# Fitting a nanobody to a papain-family surface

How should a binder cover a surface that mixes oily side chains, backbone groups able to form hydrogen bonds, and a negative charge? Nonpolar groups favor burial, while polar groups generally need a partner to replace the water they lose. This site on a chordate peptidase C1A papain C-terminal domain-containing protein poses that problem across helical, strand and loop segments. All structures and binding outcomes here are computed, and none has been checked by experiment.

Target sequence: MEQAFAYIKDNGGIDTEECYPYRAEVLQRAVGTIGPISVSIDASLASFRHYSHGVYDDPKCSPIKENHGVLAVGYGSSNGSDYWLVKNSWGTEWGMEGYIMMSRNKHNHCGIATAAVYPVV

Starting nanobody: QVQLQESGGGLEQAGDSLRLSCAASGLTSSIFARGWFRQAPGKEREFVAYIDPDGSNTYYTNSVKGRFTISRDNAKNTVYLQMNSLKPEDTAVYYCARFVYVRPSTSPEEYDYWGQGTQVTVSS

Co-folded model of the target and the binder:
């Protein structure tokens, strides 16, 4: 099994929708085989800042803004909603013990699959 | 904040069955993987079984395959270890542990929270 994966980078805004299913599939495999994967997301919305539980899905969250670095540590489904399990850096009092479920397979919600950085070791 | 509590240990005869439970506290207990480990007197803690967050993937150490089954009830925040066809070699303190990644791990140092353990004793 490969210990390192290629860096996934956003090529700009115009045609990124066609690349998102591939990026999401690569990210899902990486998370399921390596464990934690560094990603960048749009965390600028008040709904994100005040997140407490459930699958986060705010249609205003940008698939192309990258303003906050976090760790994608897992994935799953809850009541038919696919999610990424993400560890935030805002302490254990934020969200679910410092974690957030972010919508997965939904137009690269908050840009999570755009610029994943895989640990080599 | 996160607490894991094992229960269901006891004294059994070889060939008997026993079911261990691991109840977890906290809002996040259902989104993390769980593992069972055991430690016999004078030995290192060893991996027994793993279950991922939704229960779809499980993994077992070879000596328990076909005899032990790990399962979970996420509505109750509880993971179970069904132990059939017990052998004296299964005698140990059994520990429940939490793992934050979806990939299996047999390495105890990768688990971040542990229960206090429950004793299982199997006599011949």
């Amino acid at each position: 099994m490969e210990q390192a994966f290629a860096y996934i980078k956003d090529n700009g805004g115009i045609d990124t929708e066609e690349c998102y299913p591939y990026r999401a599939e690569v990210l899902q495999r990486a998370v399921g085989t390596i464990g934690p994967i560094s990603v960048s997301i749009d965390a600028s919305l008040a709904s994100f800042r005040h997140y407490s539980h459930g699958v986060y899905d705010d249609p205003k969250c940008s698939p192309i803004k990258e303003n906050h670095g976090v760790l994608a540590v897992g994935y799953g489904s809850s009541n038919g909603s696919d999610y990424w399990l993400v560890k935030n850096s805002w302490g254990t009092e934020w969200g679910m013990e410092g974690y957030i479920m972010m919508s997965r397979n939904k137009h690269n919600h908050c840009g999570i699959a755009t610029a994943a950085v895989y640990p080599v070791v | 904040q996160v607490q894991l509590q094992e229960s269901g240990g006891g004294l059994e005869q070889a060939g008997d069955s026993l079911r261990l439970s691991c109840a977890a506290s906290g809002l996040t207990s259902s989104i993390f993987a769980r593992g069972w480990f055991r430690q016999a007197p004078g030995k290192e803690r060893e991996f027994v079984a793993y279950i991922d967050p939704d229960g779809s993937n499980t993994y077992y150490t070879n000596s328990v395959k076909g005899r032990f089954t790990i399962s979970r009830d996420n509505a109750k925040n509880t993971v179970y270890l069904q132990m059939n066809s017990l052998k004296p070699e299964d005698t140990a303190v059994y520990y429940c542990a939490r793992f934050v990644y979806v990939r299996p791990s047999t390495s105890p140092e990768e688990y971040d929270y542990w229960g206090q353990g429950t004793q299982v004793t199997v006599s011949s």

Numbering runs sequentially along each chain and follows no antibody scheme. Each variant is built on and compared with the reference, meaning the best design so far.

## The CDR1 and CDR3 contacts

Tyrosine in place of Phe32, with proline in place of Val102, is flagged as probably far looser than the reference in predicted binding. Phe32 rests on target Leu85 and Tyr99, and Val102 on target Val31, Gly32, Gly74 and Tyr75. The variant cannot be placed reliably. Either the added hydroxyl or proline's constrained backbone could be responsible.

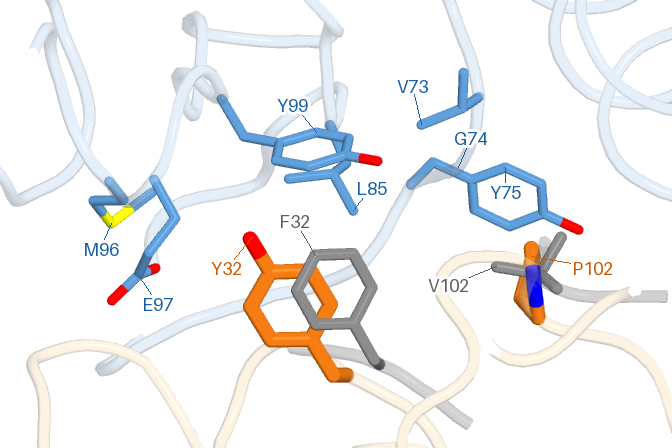
Tyrosine at 32 and proline at 102 near target Val73, Tyr75, Leu85 and Tyr99, with old side chains gray, new ones orange and target residues blue. Here and below, any dashes link polar atoms that lie close in one sampled model; the text goes by what most predictions agree on, which may be fewer bonds.

Model output for phenylalanine in place of Tyr101 and proline in place of Glu110 shows impaired binding. Tyr101 lies against target Gly35, Pro36 and Val73, while Glu110 has no lasting partner. With the new pose uncertain, the lost hydroxyl cannot be separated from a possible change in loop shape.

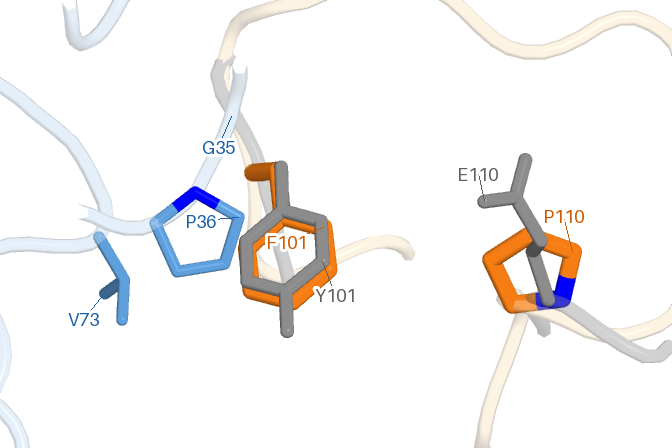
Phenylalanine at 101 and proline at 110, with target Gly35, Pro36 and Val73.

The predicted outcome of leucine in place of Arg98 is a loss of engagement. Arg98 forms a salt bridge with target Glu97, which leucine cannot do. No dependable pose emerges, so the cause could be the missing charge or leucine's branched shape.

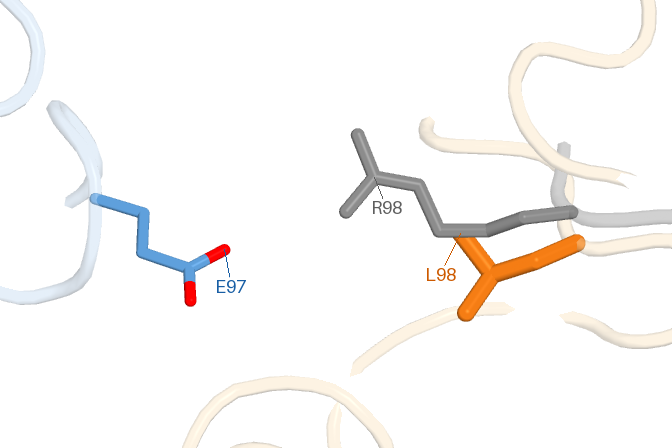
Leucine in place of Arg98, with target Glu97.

Asparagine in place of Arg103 is flagged by the model as probably looser. Arg103 lies along target Thr33 and Ile34 and hydrogen-bonds to the Ile34 backbone. The variant's placement is unresolved, but asparagine may be too short to do both jobs.

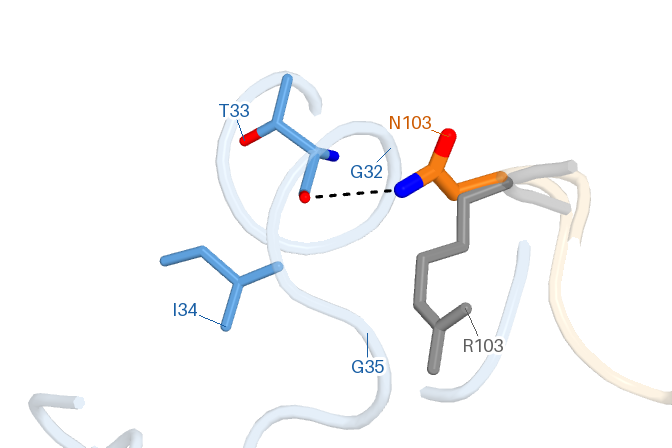
Asparagine in place of Arg103, with target Gly32 through Gly35.

## CDR2 and the CDR3 loop

Model output for serine in place of Pro53 shows improved binding. Neither residue makes steady contact with the target, yet hydrogen bonds appear elsewhere: from the binder's Leu27 backbone to target Glu97, and between the backbones of binder Val102 and target Val73. Removing proline may let neighboring loops settle differently. This variant becomes the reference.

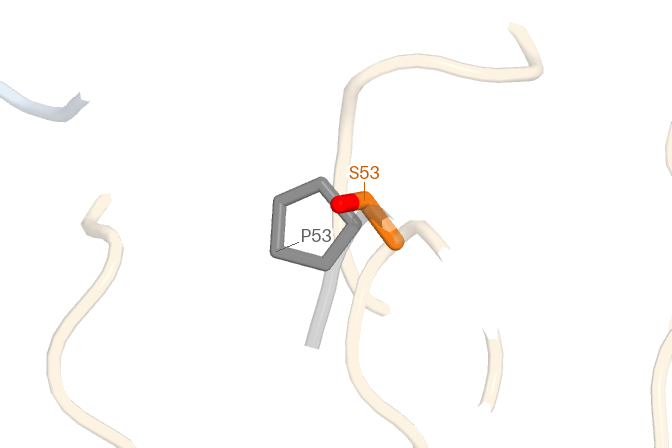
Serine in place of Pro53, with no target residue near enough to draw.

On this new reference, the predicted outcome of leucine in place of Arg98 is a large loss. Here Arg98 only grazes target Glu97 and Tyr99, and the variant has no well-defined pose. Such light contacts do not explain the drop, which might reflect how leucine fits at the base of CDR3.

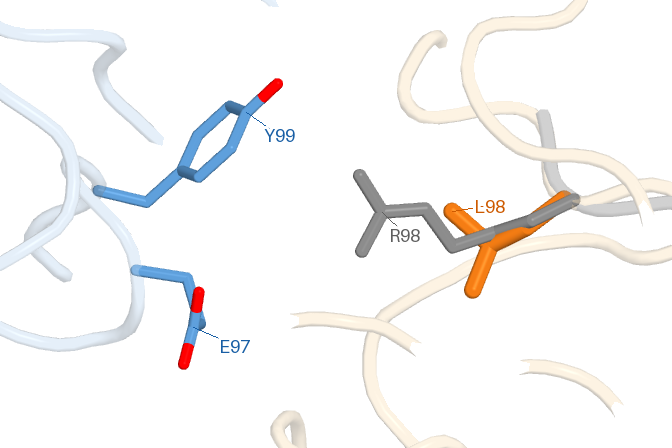
Leucine in place of Arg98, with target Glu97 and Tyr99.

Aspartate in place of Tyr101, with methionine in place of Arg103, is flagged as probably much looser in modeled binding. Tyr101 covers target Pro36 and Val73, while Arg103 spans target Thr33 to Gly35. The new geometry is uncertain. One edit brings charge to a nonpolar patch and the other removes a hydrogen-bond donor, so either could hurt.

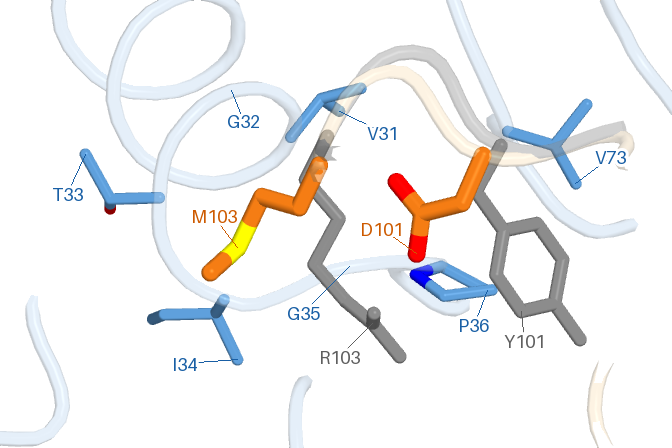
Aspartate at 101 and methionine at 103, with target Val31 through Pro36 and Val73.

## Around target Leu85, Glu97 and Tyr99

Model output for methionine in place of Thr28 and leucine in place of Phe32 shows improved binding. Thr28 touches target Met96 and hydrogen-bonds to Glu97. Met28 gives up that bond but touches both residues and also reaches target Leu85 and Tyr99, which Phe32 covered. Leu32 only brushes Leu85, and binder Ile31 leaves it. Flexible methionine seems to take over the patch, although neither edit is tested alone. Both are carried forward.

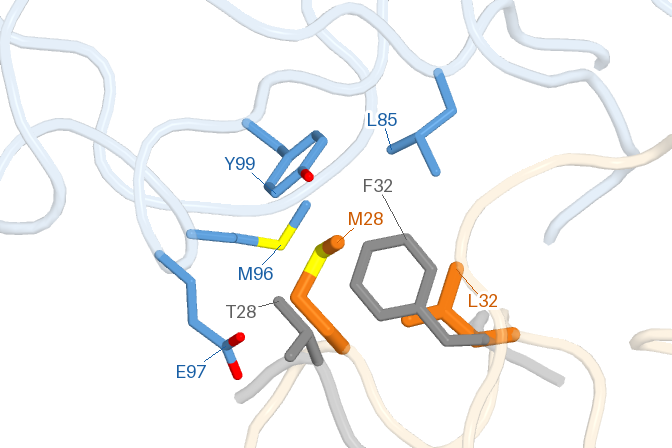
Methionine at 28 and leucine at 32, with target Leu85, Met96, Glu97 and Tyr99.

The predicted outcome of alanine in place of both Arg98 and Val100 is essentially no change. The salt bridge to target Glu97 disappears, as does Met28's contact with it, and position 100 keeps target Tyr99 but loses Val73. Meanwhile, binder Gln1 and the Val2 backbone engage Glu97, and Ile31 regains target Leu85. These contacts may compensate, suggesting that the bridge is replaceable in some settings. The reference stays.

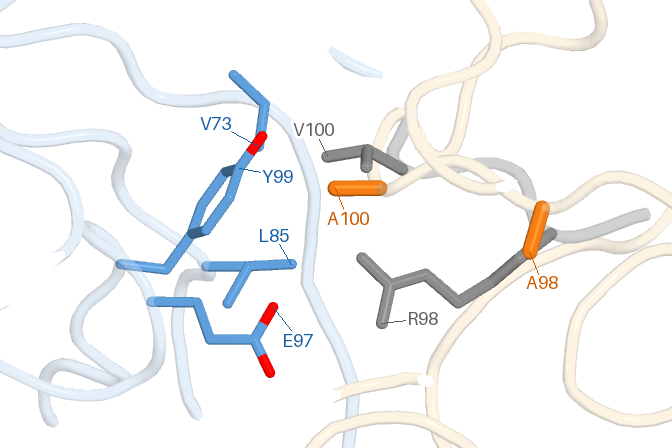
Alanines at 98 and 100, with target Val73, Leu85, Glu97 and Tyr99.

## The helix end and the rim

Asparagine in place of Ile31, with tyrosine in place of Arg103, is flagged by the model as probably far looser. Ile31 touches target Met101, and Arg103 follows target Gly32 through Gly35. The variant finds no reliable placement. Lost nonpolar contact and a rigid ring at the helix end are both plausible causes.

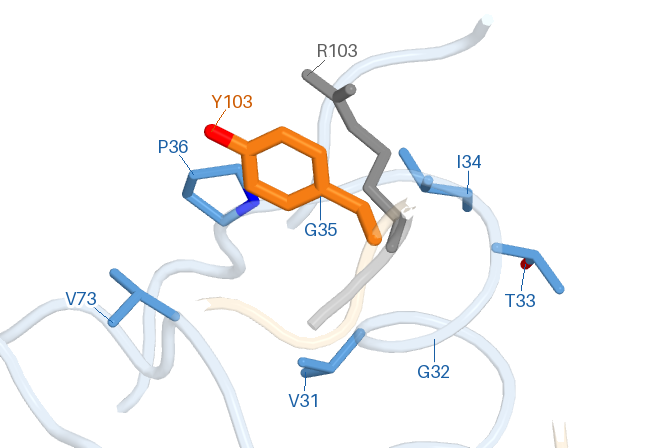
Tyrosine in place of Arg103, with target Val31 through Pro36 and Val73.

Model output for isoleucine in place of Arg103 shows severely impaired binding. The pose is undetermined, but isoleucine's side chain cannot hydrogen-bond to the target Ile34 backbone. Since polar asparagine also falls short, the site appears to favor arginine's combination of reach, charge and donor groups.

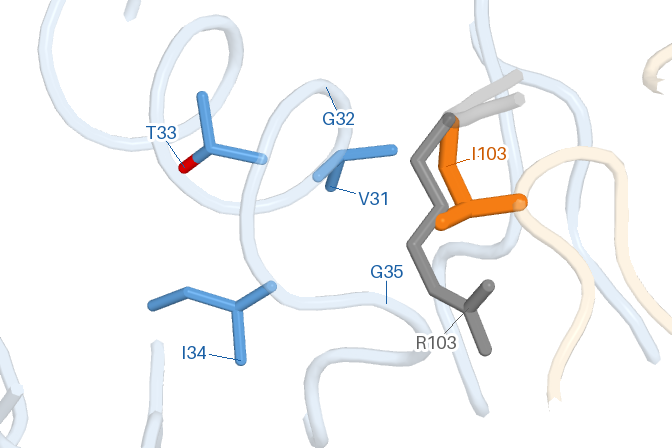
Isoleucine in place of Arg103, with target Val31 through Gly35.

The predicted outcome of glycine in place of Leu32 and phenylalanine in place of Tyr113 is a large loss. Position 32 gives up a faint contact with target Leu85, while Phe113 meets target Glu97 more fully than tyrosine does. These small shifts hardly explain the result, though glycine might make CDR1 too flexible.

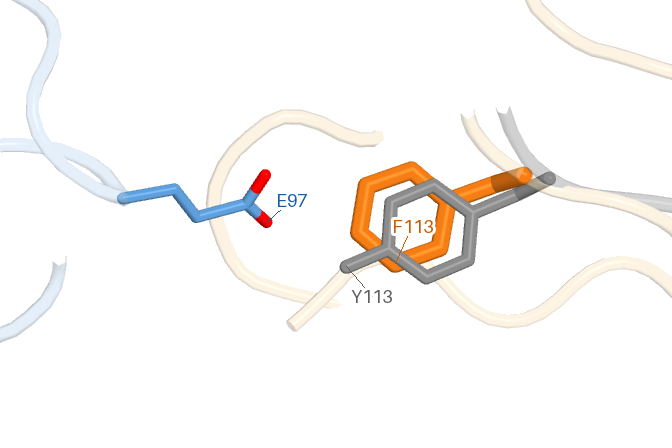
Phenylalanine in place of Tyr113, with target Glu97.

## CDR3 along the target strand

Proline in place of Arg98, with arginine in place of Tyr101, is flagged as probably much looser in predicted binding. The edits remove the charged partner of target Glu97 and the ring over target Pro36 and Val73. No trustworthy pose remains to show whether these losses or a distorted backbone matter more.

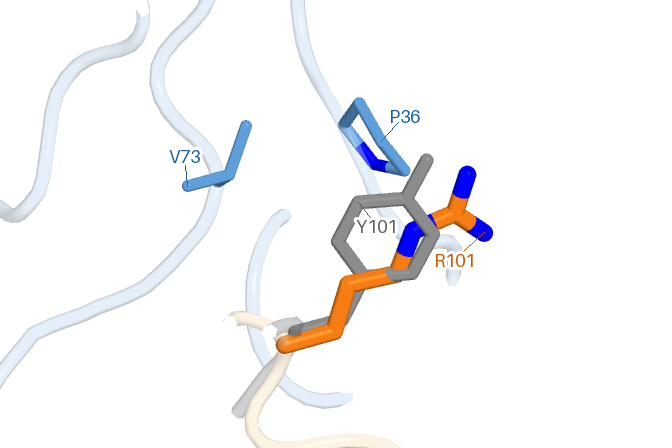
Arginine in place of Tyr101, with target Pro36 and Val73.

Model output for asparagine in place of Leu27 and serine in place of Val102 shows improved binding. Position 27 stays against target Met96. Ser102 loses valine's contact with target Val31 but keeps Gly74, Tyr75 and the backbone pairing with Val73, and it adds a hydrogen bond to the Tyr75 backbone. That bond is a plausible, though unisolated, source of the gain. Both edits enter the reference.

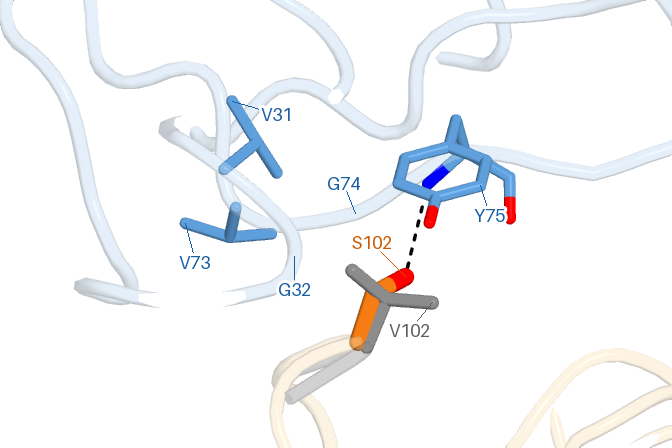
Serine in place of Val102, with target Val31, Gly32 and Val73 through Tyr75.

The predicted outcome of tyrosine in place of Arg98 and isoleucine in place of Val100 is a large loss. In the reference, Arg98 pairs with target Glu97 and Val100 leans on target Tyr99. The variant's contacts cannot be read with confidence, but added bulk may crowd this part of CDR3 just as the charge is lost.

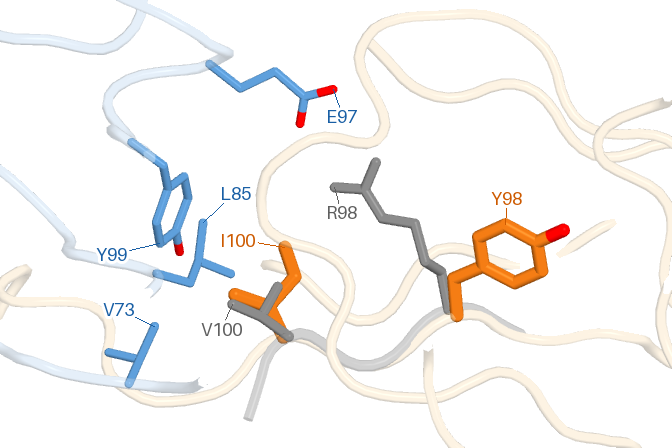
Tyrosine at 98 and isoleucine at 100, laid onto the earlier design's pose, with target Val73, Leu85, Glu97 and Tyr99.

## Across the CDR1 and CDR3 footprint

Leucine in place of Asn27, with arginine in place of Phe99, is flagged by the model as probably tighter. The restored Leu27 keeps target Met96 and now also reaches target His53. Binder position 99 has no steady target contact before or after, so any contribution from it is presumably indirect. Both edits are kept, and neither can be credited alone.

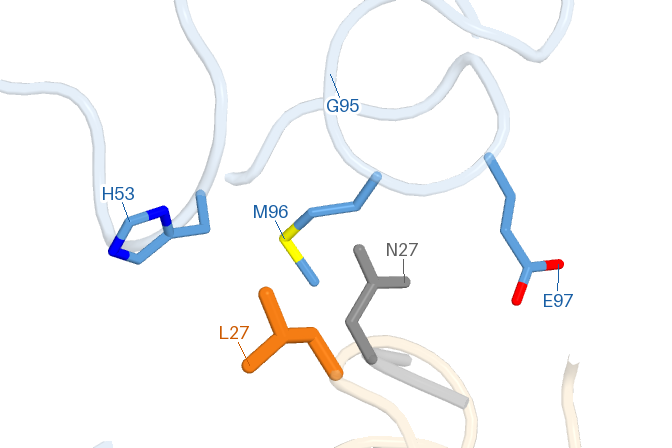
Leucine in place of Asn27, with target His53 and Gly95 through Glu97.

Model output for phenylalanine in place of Tyr101 and tyrosine in place of Ser102 shows strongly impaired binding. Phe101 still covers target Pro36 and Val73. Tyr102 keeps the backbone pairing and reaches target Gly32, but lacks serine's bond to Tyr75. Binder Leu27 also loses target His53, and Arg103 loses target Gly35. Valine manages without that bond, so tyrosine's bulk or the missing hydroxyl at 101 may matter too.

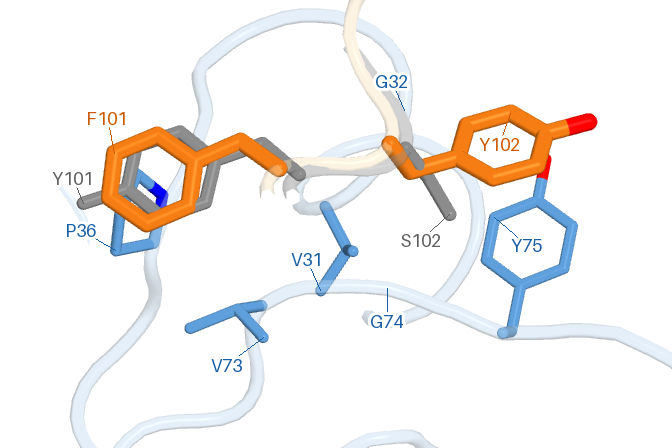
Phenylalanine at 101 and tyrosine at 102, with target Gly32, Pro36 and Val73 through Tyr75.

The predicted outcome of glutamine in place of Met28 and alanine in place of Ile31 is a large loss. Gln28 retains target Met96 but loses Leu85, Glu97 and Tyr99. Ile31 sits against target Tyr83 and Met101, whereas Ala31 merely skims Ser77 and Tyr83. Together, the edits likely strip CDR1 of much of its nonpolar contact.

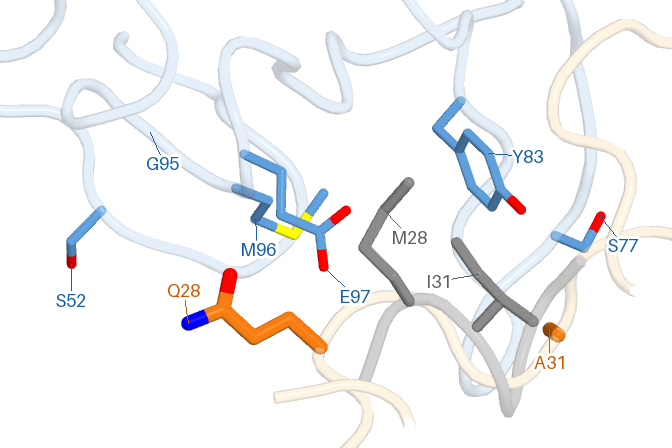
Glutamine at 28 and alanine at 31, with the old binder laid onto the new pose, near target Ser77, Tyr83, Met96 and Glu97.

## The whole interface

The best design carries Met28, Leu32, Ser53, Arg99 and Ser102, and its predicted binding is far better than that of the start, with a confidently modeled interface.

Final nanobody: QVQLQESGGGLEQAGDSLRLSCAASGLMSSILARGWFRQAPGKEREFVAYIDSDGSNTYYTNSVKGRFTISRDNAKNTVYLQMNSLKPEDTAVYYCARRVYSRPSTSPEEYDYWGQGTQVTVSS

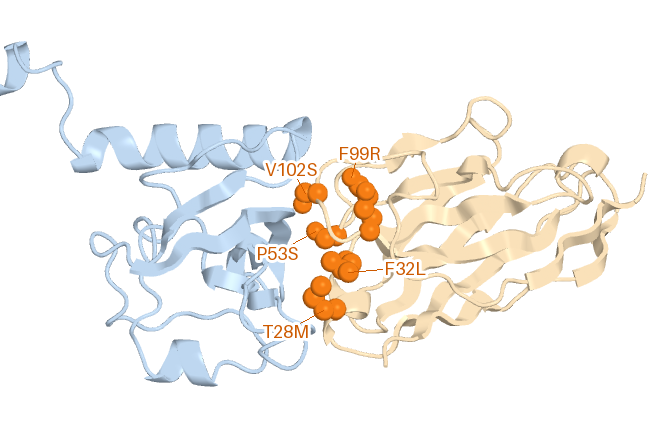
The final complex, with the target pale blue, the binder pale orange and side chains that differ from the start as orange spheres.

In CDR1, the predictions favor nonpolar side chains: leucine at 27 against target His53 and Met96, methionine at 28 across target Leu85, Met96 and Tyr99, and isoleucine at 31 against target Tyr83 and Met101. Serine at 53 appears to help indirectly, while Leu32 and Arg99 are supported only as members of pairs.

In CDR3, they favor arginine at 98 facing target Glu97, valine at 100 on target Tyr99, and tyrosine at 101 over target Pro36 and Val73. Position 102 suits a small residue that can hydrogen-bond to the target strand, and 103 suits arginine reaching the backbone at the helix end.

The clearest things to avoid are leucine at 98 and asparagine or isoleucine at 103. Paired edits also caution against proline or an aromatic ring at 98 or 102, any of the tested replacements for Tyr101, glycine or tyrosine at 32, and trading Met28 and Ile31 for smaller or more polar residues.